Scientist: Our target is a Leptospira toxin of the RelE/ParE family, from a type II toxin-antitoxin system.

Its sequence is: MDSYPIRVKSSAESDILDAFSFYENQKTGLGSQYIFEIDKVFSRISKFPKIGKVVYKDFHQILTLKFPFRIFYKVDNHEVHIYAVIHQSREFQKLLRKKI

The starting nanobody, numbered sequentially along its chain, is: QVQLVESGGGLVQAGGSLRLSCAASGLNLFPYATAWFRRAPGKEREFVAAISALKDRTYYADSVKGRFTISRDHAKNTVSLQMNSLRPEDTAVYYCAAVFELSGGVLTDPSEYNYWGQGTRVTVSA

In silico complex, binder last:
Amino acid sequence: MDSYPIRVKSSAESDILDAFSFYENQKTGLGSQYIFEIDKVFSRISKFPKIGKVVYKDFHQILTLKFPFRIFYKVDNHEVHIYAVIHQSREFQKLLRKKI
Amino acid sequence: QVQLVESGGGLVQAGGSLRLSCAASGLNLFPYATAWFRRAPGKEREFVAAISALKDRTYYADSVKGRFTISRDHAKNTVSLQMNSLRPEDTAVYYCAAVFELSGGVLTDPSEYNYWGQGTRVTVSA
């Protein structure tokens, strides 16, 4: 089975960087742990692009394990496009309305 | 306001060494792949070296392998290029570039990079 390339949209890049800064400010090295968790989930999506459940039109959602985030993505043209990485406690419906 | 600022360029005799530094502000390079490209007069930008996000995997163009070493200092948020055994053909403007990329893939095409510095000039005299 071929792995699907991961393409991170600028909105998701900003999401990831904001959380990285937040965790790293809490404790040195915690941001790094967060980024490794994100990479691990991206690798699973790359191998199994349909693993996340469909939650709105053709958007898939998957949860991270050690950090409380939802990853929203689409599968298109043999690529995975990551649109958002959102903390579970924040409002997910409001962010979807802002146009992923 | 992301800025990449290169430094450490200058004039050096063949066989000499220089160390280039790329300092980032407004951007933490940890989740970024970072690369050095160079442009000699009348030529297109060419790949020199890259260091991946996270695991700091390194890649080199054949023309510099064994002479140049790319490294990262996470505390200073900098990427450096140690250039040893310099030759006149290494004369160029050297550019630092970065892209958000967590994989260890090789990104040797300049079009893959989103952030660029303004460059630092290296001149190697015979």

Where does it sit?

Colleague: On a mostly helical surface that mixes hydrophobic side chains with acidic ones, including the target's E13 and D39. All structures and outcomes here are computed, with no experimental check. We compare each variant with the reference, meaning the best design so far.

Scientist: Are the swaps P31K and L102H likely to reinforce the interaction?

Colleague: No, they likely undermine it severely. In the reference, binder P31 grazes target L17 and I35, while binder L102 rests against target D39 and F42. The variant has no reliable placement, and this pair alone cannot show which swap is responsible.

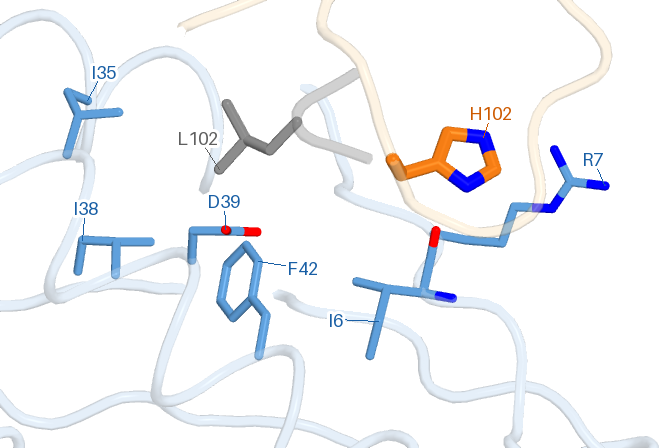
L102H is overlaid on the earlier pose, with the old side chain gray, the new one orange, and target residues including D39 and F42 blue. Throughout, dashed lines are the polar contacts of just the one model drawn; the text goes by what most predictions agree on, which may be fewer bonds.

Scientist: Is predicted binding better after N28Q, or not?

Colleague: Not better; about the same. The longer amide only brushes target F20, where asparagine sits snugly, so that fit seems to have some leeway. We keep N28.

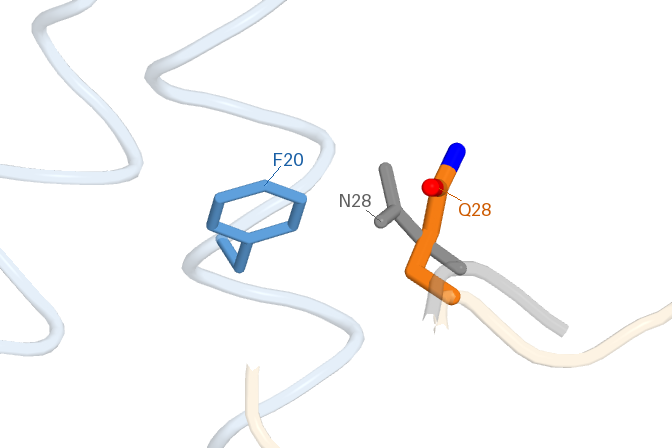
N28Q is shown beside target F20.

Scientist: Is L102H alone beneficial, detrimental, or neutral?

Colleague: Strongly detrimental, in the prediction. Leucine's fit against target D39 and F42 gives way to an uncertain pose. This swap is damaging by itself, perhaps because a polar ring suits that spot poorly.

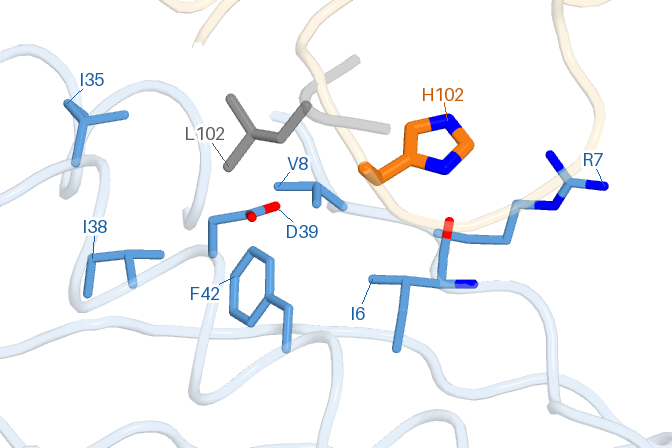
L102H is shown with target I38, D39 and F42.

Scientist: Is L54V likely to reinforce the interaction?

Colleague: No, it likely undermines it. This CDR2 leucine spans target I35, F36 and D39, whereas valine reaches only F36. It is probably too short.

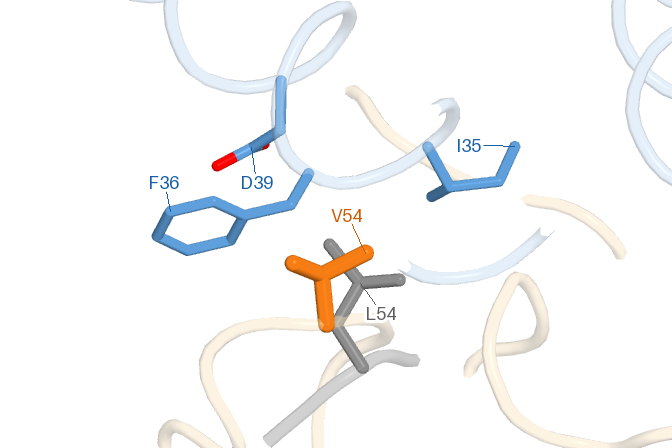
L54V appears alongside target I35, F36 and D39.

Scientist: Is binding better after N28L with Y115W?

Colleague: No, it's predicted to be far worse. Binder N28 lies against target F20, and binder Y115 skims target E13. The variant cannot be placed confidently, so contacts don't tell us why. The starting design remains the reference.

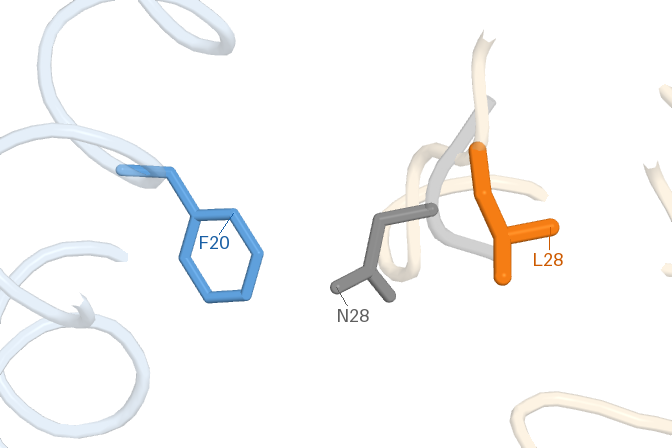
N28L is overlaid on the earlier pose near target F20.

Scientist: Which label fits F100M: beneficial, detrimental, or neutral?

Colleague: Beneficial, by prediction, and it becomes the reference. At this CDR3 position, methionine keeps phenylalanine's contacts with target E13, I16 and L17, though not V8. Elsewhere, binder S103 now meets target I6 and F42, and binder E112 forms a salt bridge with target R7. A flexible chain may let the loop settle better than a rigid ring does.

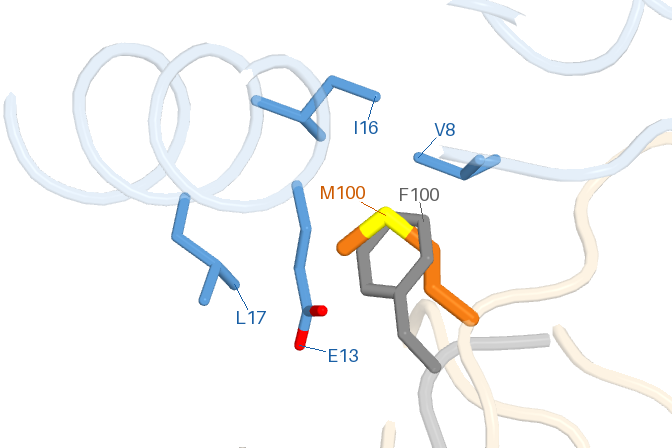
F100M is shown among target V8, E13, I16 and L17.

Scientist: Are Y32R and L54I likely to strengthen the interaction?

Colleague: No, they likely weaken it greatly. Binder Y32 hydrogen-bonds to target E13 and leans on L17, while binder L54 covers target I35, F36 and D39. The variant has no dependable pose. Both swaps alter shape, and either could be at fault.

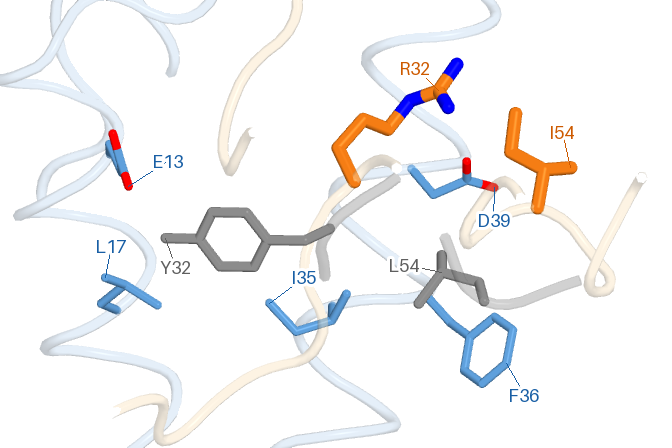
Y32R and L54I are overlaid on the earlier pose beside target E13, L17, I35, F36 and D39.

Scientist: Does F30R make binding better, or not?

Colleague: No, predicted binding is worse. The CDR1 phenylalanine nestles against target S32, I35 and F36. Arginine hydrogen-bonds to target S32 and touches F20, but that apparently doesn't repay the lost hydrophobic contacts.

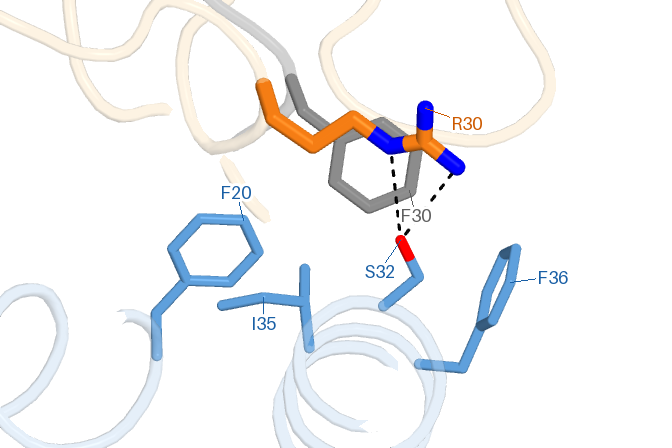
F30R is shown with target F20, S32, I35 and F36.

Scientist: How would you label K55G with M100F?

Colleague: Highly detrimental in the prediction, with no trustworthy pose. Glycine removes the side chain that forms a salt bridge with target D39, and phenylalanine reverses the earlier helpful swap beside target E13, I16 and L17. Their shares can't be separated.

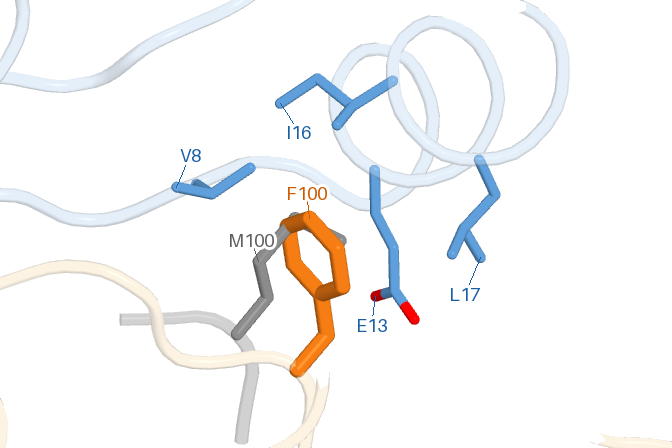
M100F appears among target V8, E13, I16 and L17.

Scientist: Is the interaction likely to be reinforced by K55E?

Colleague: No, likely undermined, and badly. Glutamate loses lysine's salt bridge to target D39 and finds no lasting partner, while binder L54 loses touch with target I35. Repulsion between the two acids is a plausible cause.

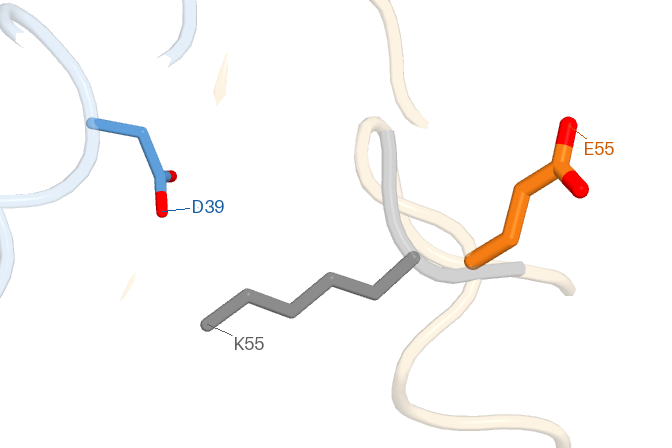
K55E is shown beside target D39.

Scientist: Is binding better after D109R?

Colleague: Better, yes, as modelled, so it joins F100M in the reference. This CDR3 aspartate has no stable target contact, and arginine ends up near target R7, another positive charge. The contacts don't explain the gain.

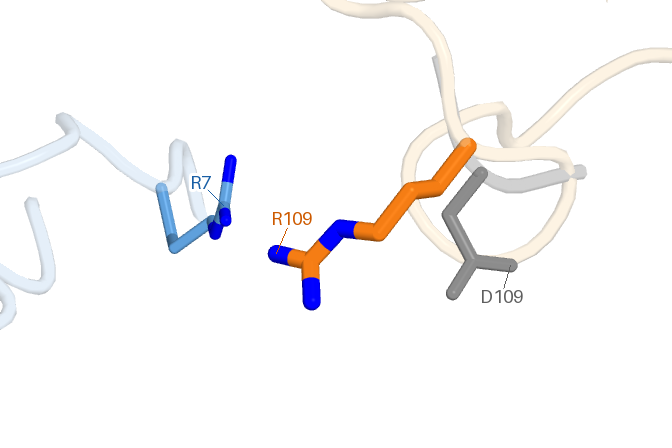
D109R is shown with target R7.

Scientist: Choose a label for K55R with S103G.

Colleague: Beneficial, by prediction, and both carry forward. In the reference carrying D109R, binder K55 has no persistent contact, whereas arginine forms a salt bridge with target D39. Glycine gives up serine's packing against target I6 and F42, and the backbone hydrogen bond moves from target S43 to D39. Binder L102 also loses contact with target I38, and binder R109 is no longer close to target R7. This pair alone doesn't assign the credit.

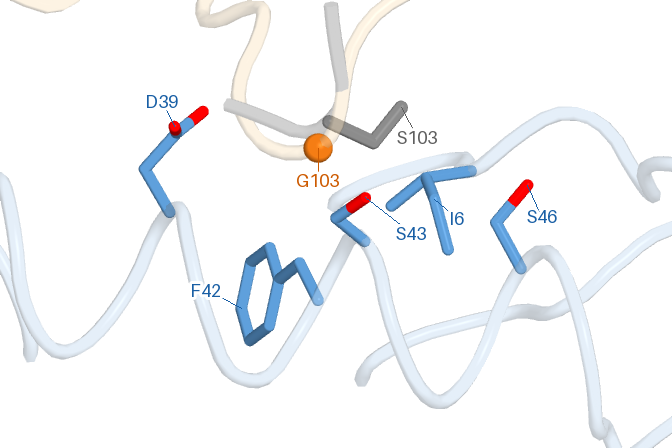
S103G appears with target I6, D39, F42 and S43.

Scientist: Is going back with G103S likely to reinforce the interaction?

Colleague: No, it likely undermines it. Serine regains target I6, F42 and S43, but the backbone bond to D39 goes, as does binder F30's contact with target F36. So glycine itself helps and stays, perhaps because its flexibility lets the backbone approach that aspartate.

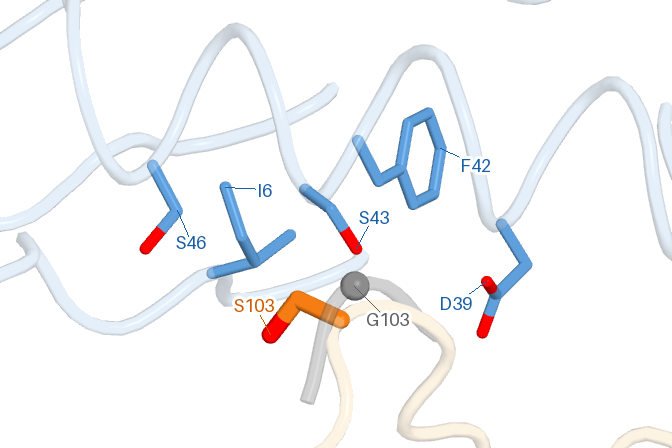
G103S is shown near target I6, D39, F42 and S43.

Scientist: Is binding better with Y32F and G104I, or not?

Colleague: No, it's expected to be worse. Phenylalanine still lies against target E13 and L17 but lacks the hydroxyl that bonds to E13. Binder G104 only grazes target D39, whereas isoleucine touches target S46 and makes a backbone-to-backbone hydrogen bond with I6. Binder L102 also regains target I38. The lost hydroxyl may outweigh these additions, or isoleucine may strain the loop.

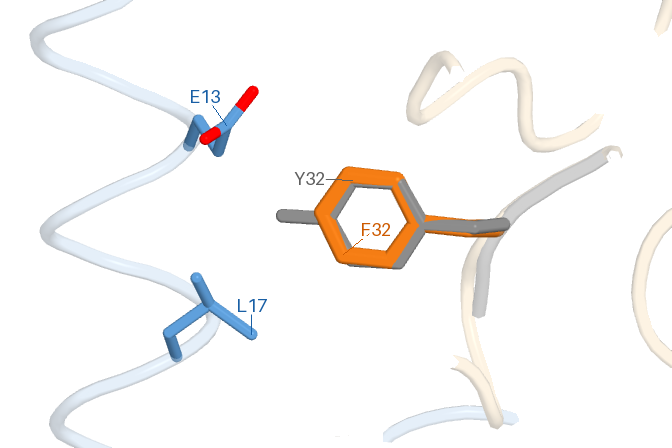
Y32F appears beside target E13 and L17.

Scientist: Is L102F beneficial, detrimental, or neutral?

Colleague: Detrimental, as computed. The ring keeps target D39 and F42 and trades I16 for V8 and I38. However, binder G103 loses its hydrogen bond to target D39, and binder E112 its salt bridge to target R7. The added bulk probably displaces the loop.

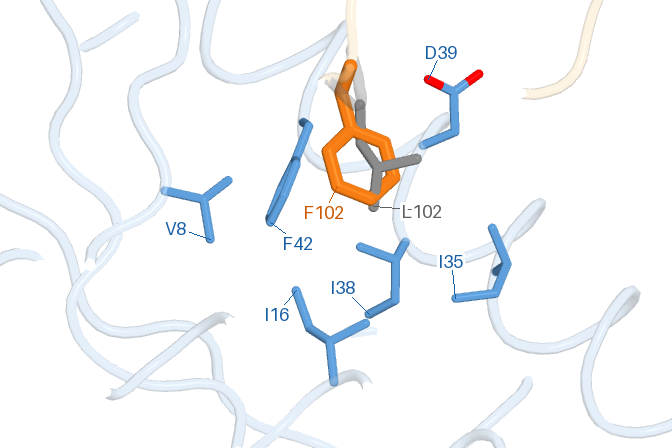
L102F is shown among target V8, I16, I38, D39 and F42.

Scientist: Are N28L and L102Y likely to reinforce the interaction?

Colleague: No, they likely undermine it sharply. Binder L28 meets target F20 as asparagine does. Tyrosine keeps target D39 and F42 but loses I16, and binder G103's backbone bond disappears. Trouble with another ring at 102 would fit the earlier variants, though it isn't isolated here.

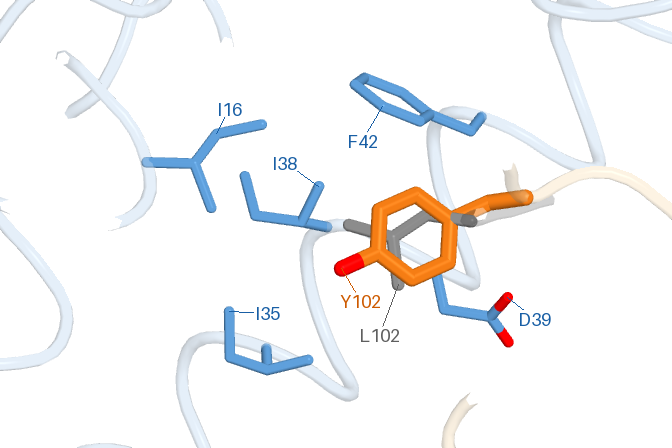
L102Y appears with target I16, D39 and F42.

Scientist: Is binding better after M100K with G104R?

Colleague: No, it's predicted to be much worse, and the pose is unresolved. Binder M100 contacts target V8, E13, I16 and L17, while binder G104 brushes target D39. Burying a charge or crowding the loop could each be costly.

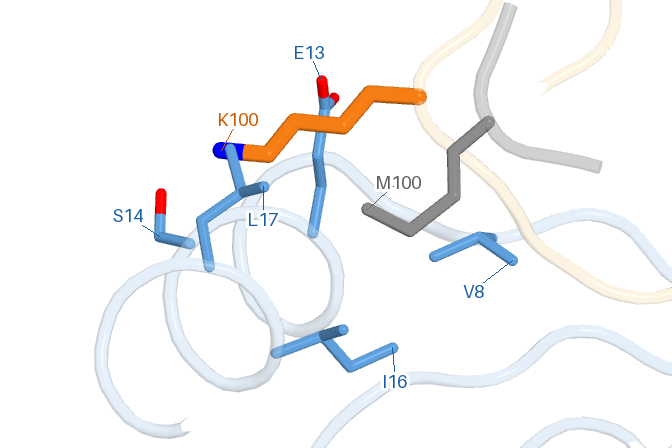
M100K is overlaid on the earlier pose near target V8, E13, I16 and L17.

Scientist: Which design comes out best overall?

Colleague: The one carrying K55R, F100M, S103G and D109R. It is predicted to be far better than the start, with a confidently modelled interface.

Its sequence is: QVQLVESGGGLVQAGGSLRLSCAASGLNLFPYATAWFRRAPGKEREFVAAISALRDRTYYADSVKGRFTISRDHAKNTVSLQMNSLRPEDTAVYYCAAVMELGGGVLTRPSEYNYWGQGTRVTVSA

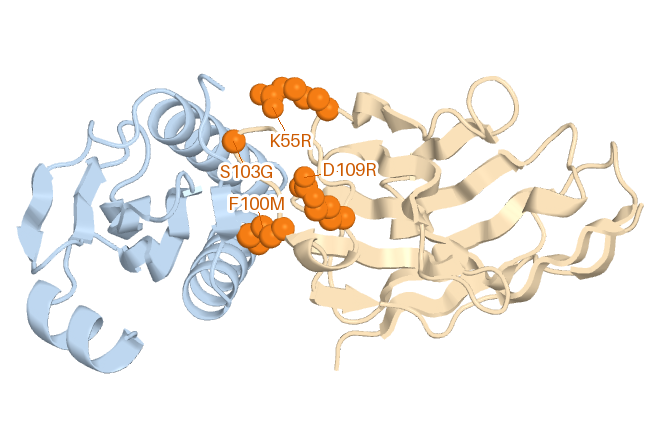
The whole final complex shows the target in pale blue, the binder in pale orange, and side chains that differ from the start as orange spheres.

Scientist: So what does this target want from a binder?

Colleague: The predictions favor well-fitted hydrophobic side chains: phenylalanine at binder position 30 and leucine at 54 against target I35 and F36, flexible methionine at binder 100 against target V8, I16 and L17, and leucine at binder 102 against target I16 and F42.

Around these, the favored design supplies polar partners. Binder Y32 and Y115 hydrogen-bond to target E13, binder R55 and the G103 backbone engage target D39, and binder E112 pairs with target R7. Arginine is also preferred at binder 109, for unclear reasons.

On the binder, the predictions argue against rings at 102, shortening 54 to valine, arginine at 30, an acid at 55, and serine in place of glycine at 103.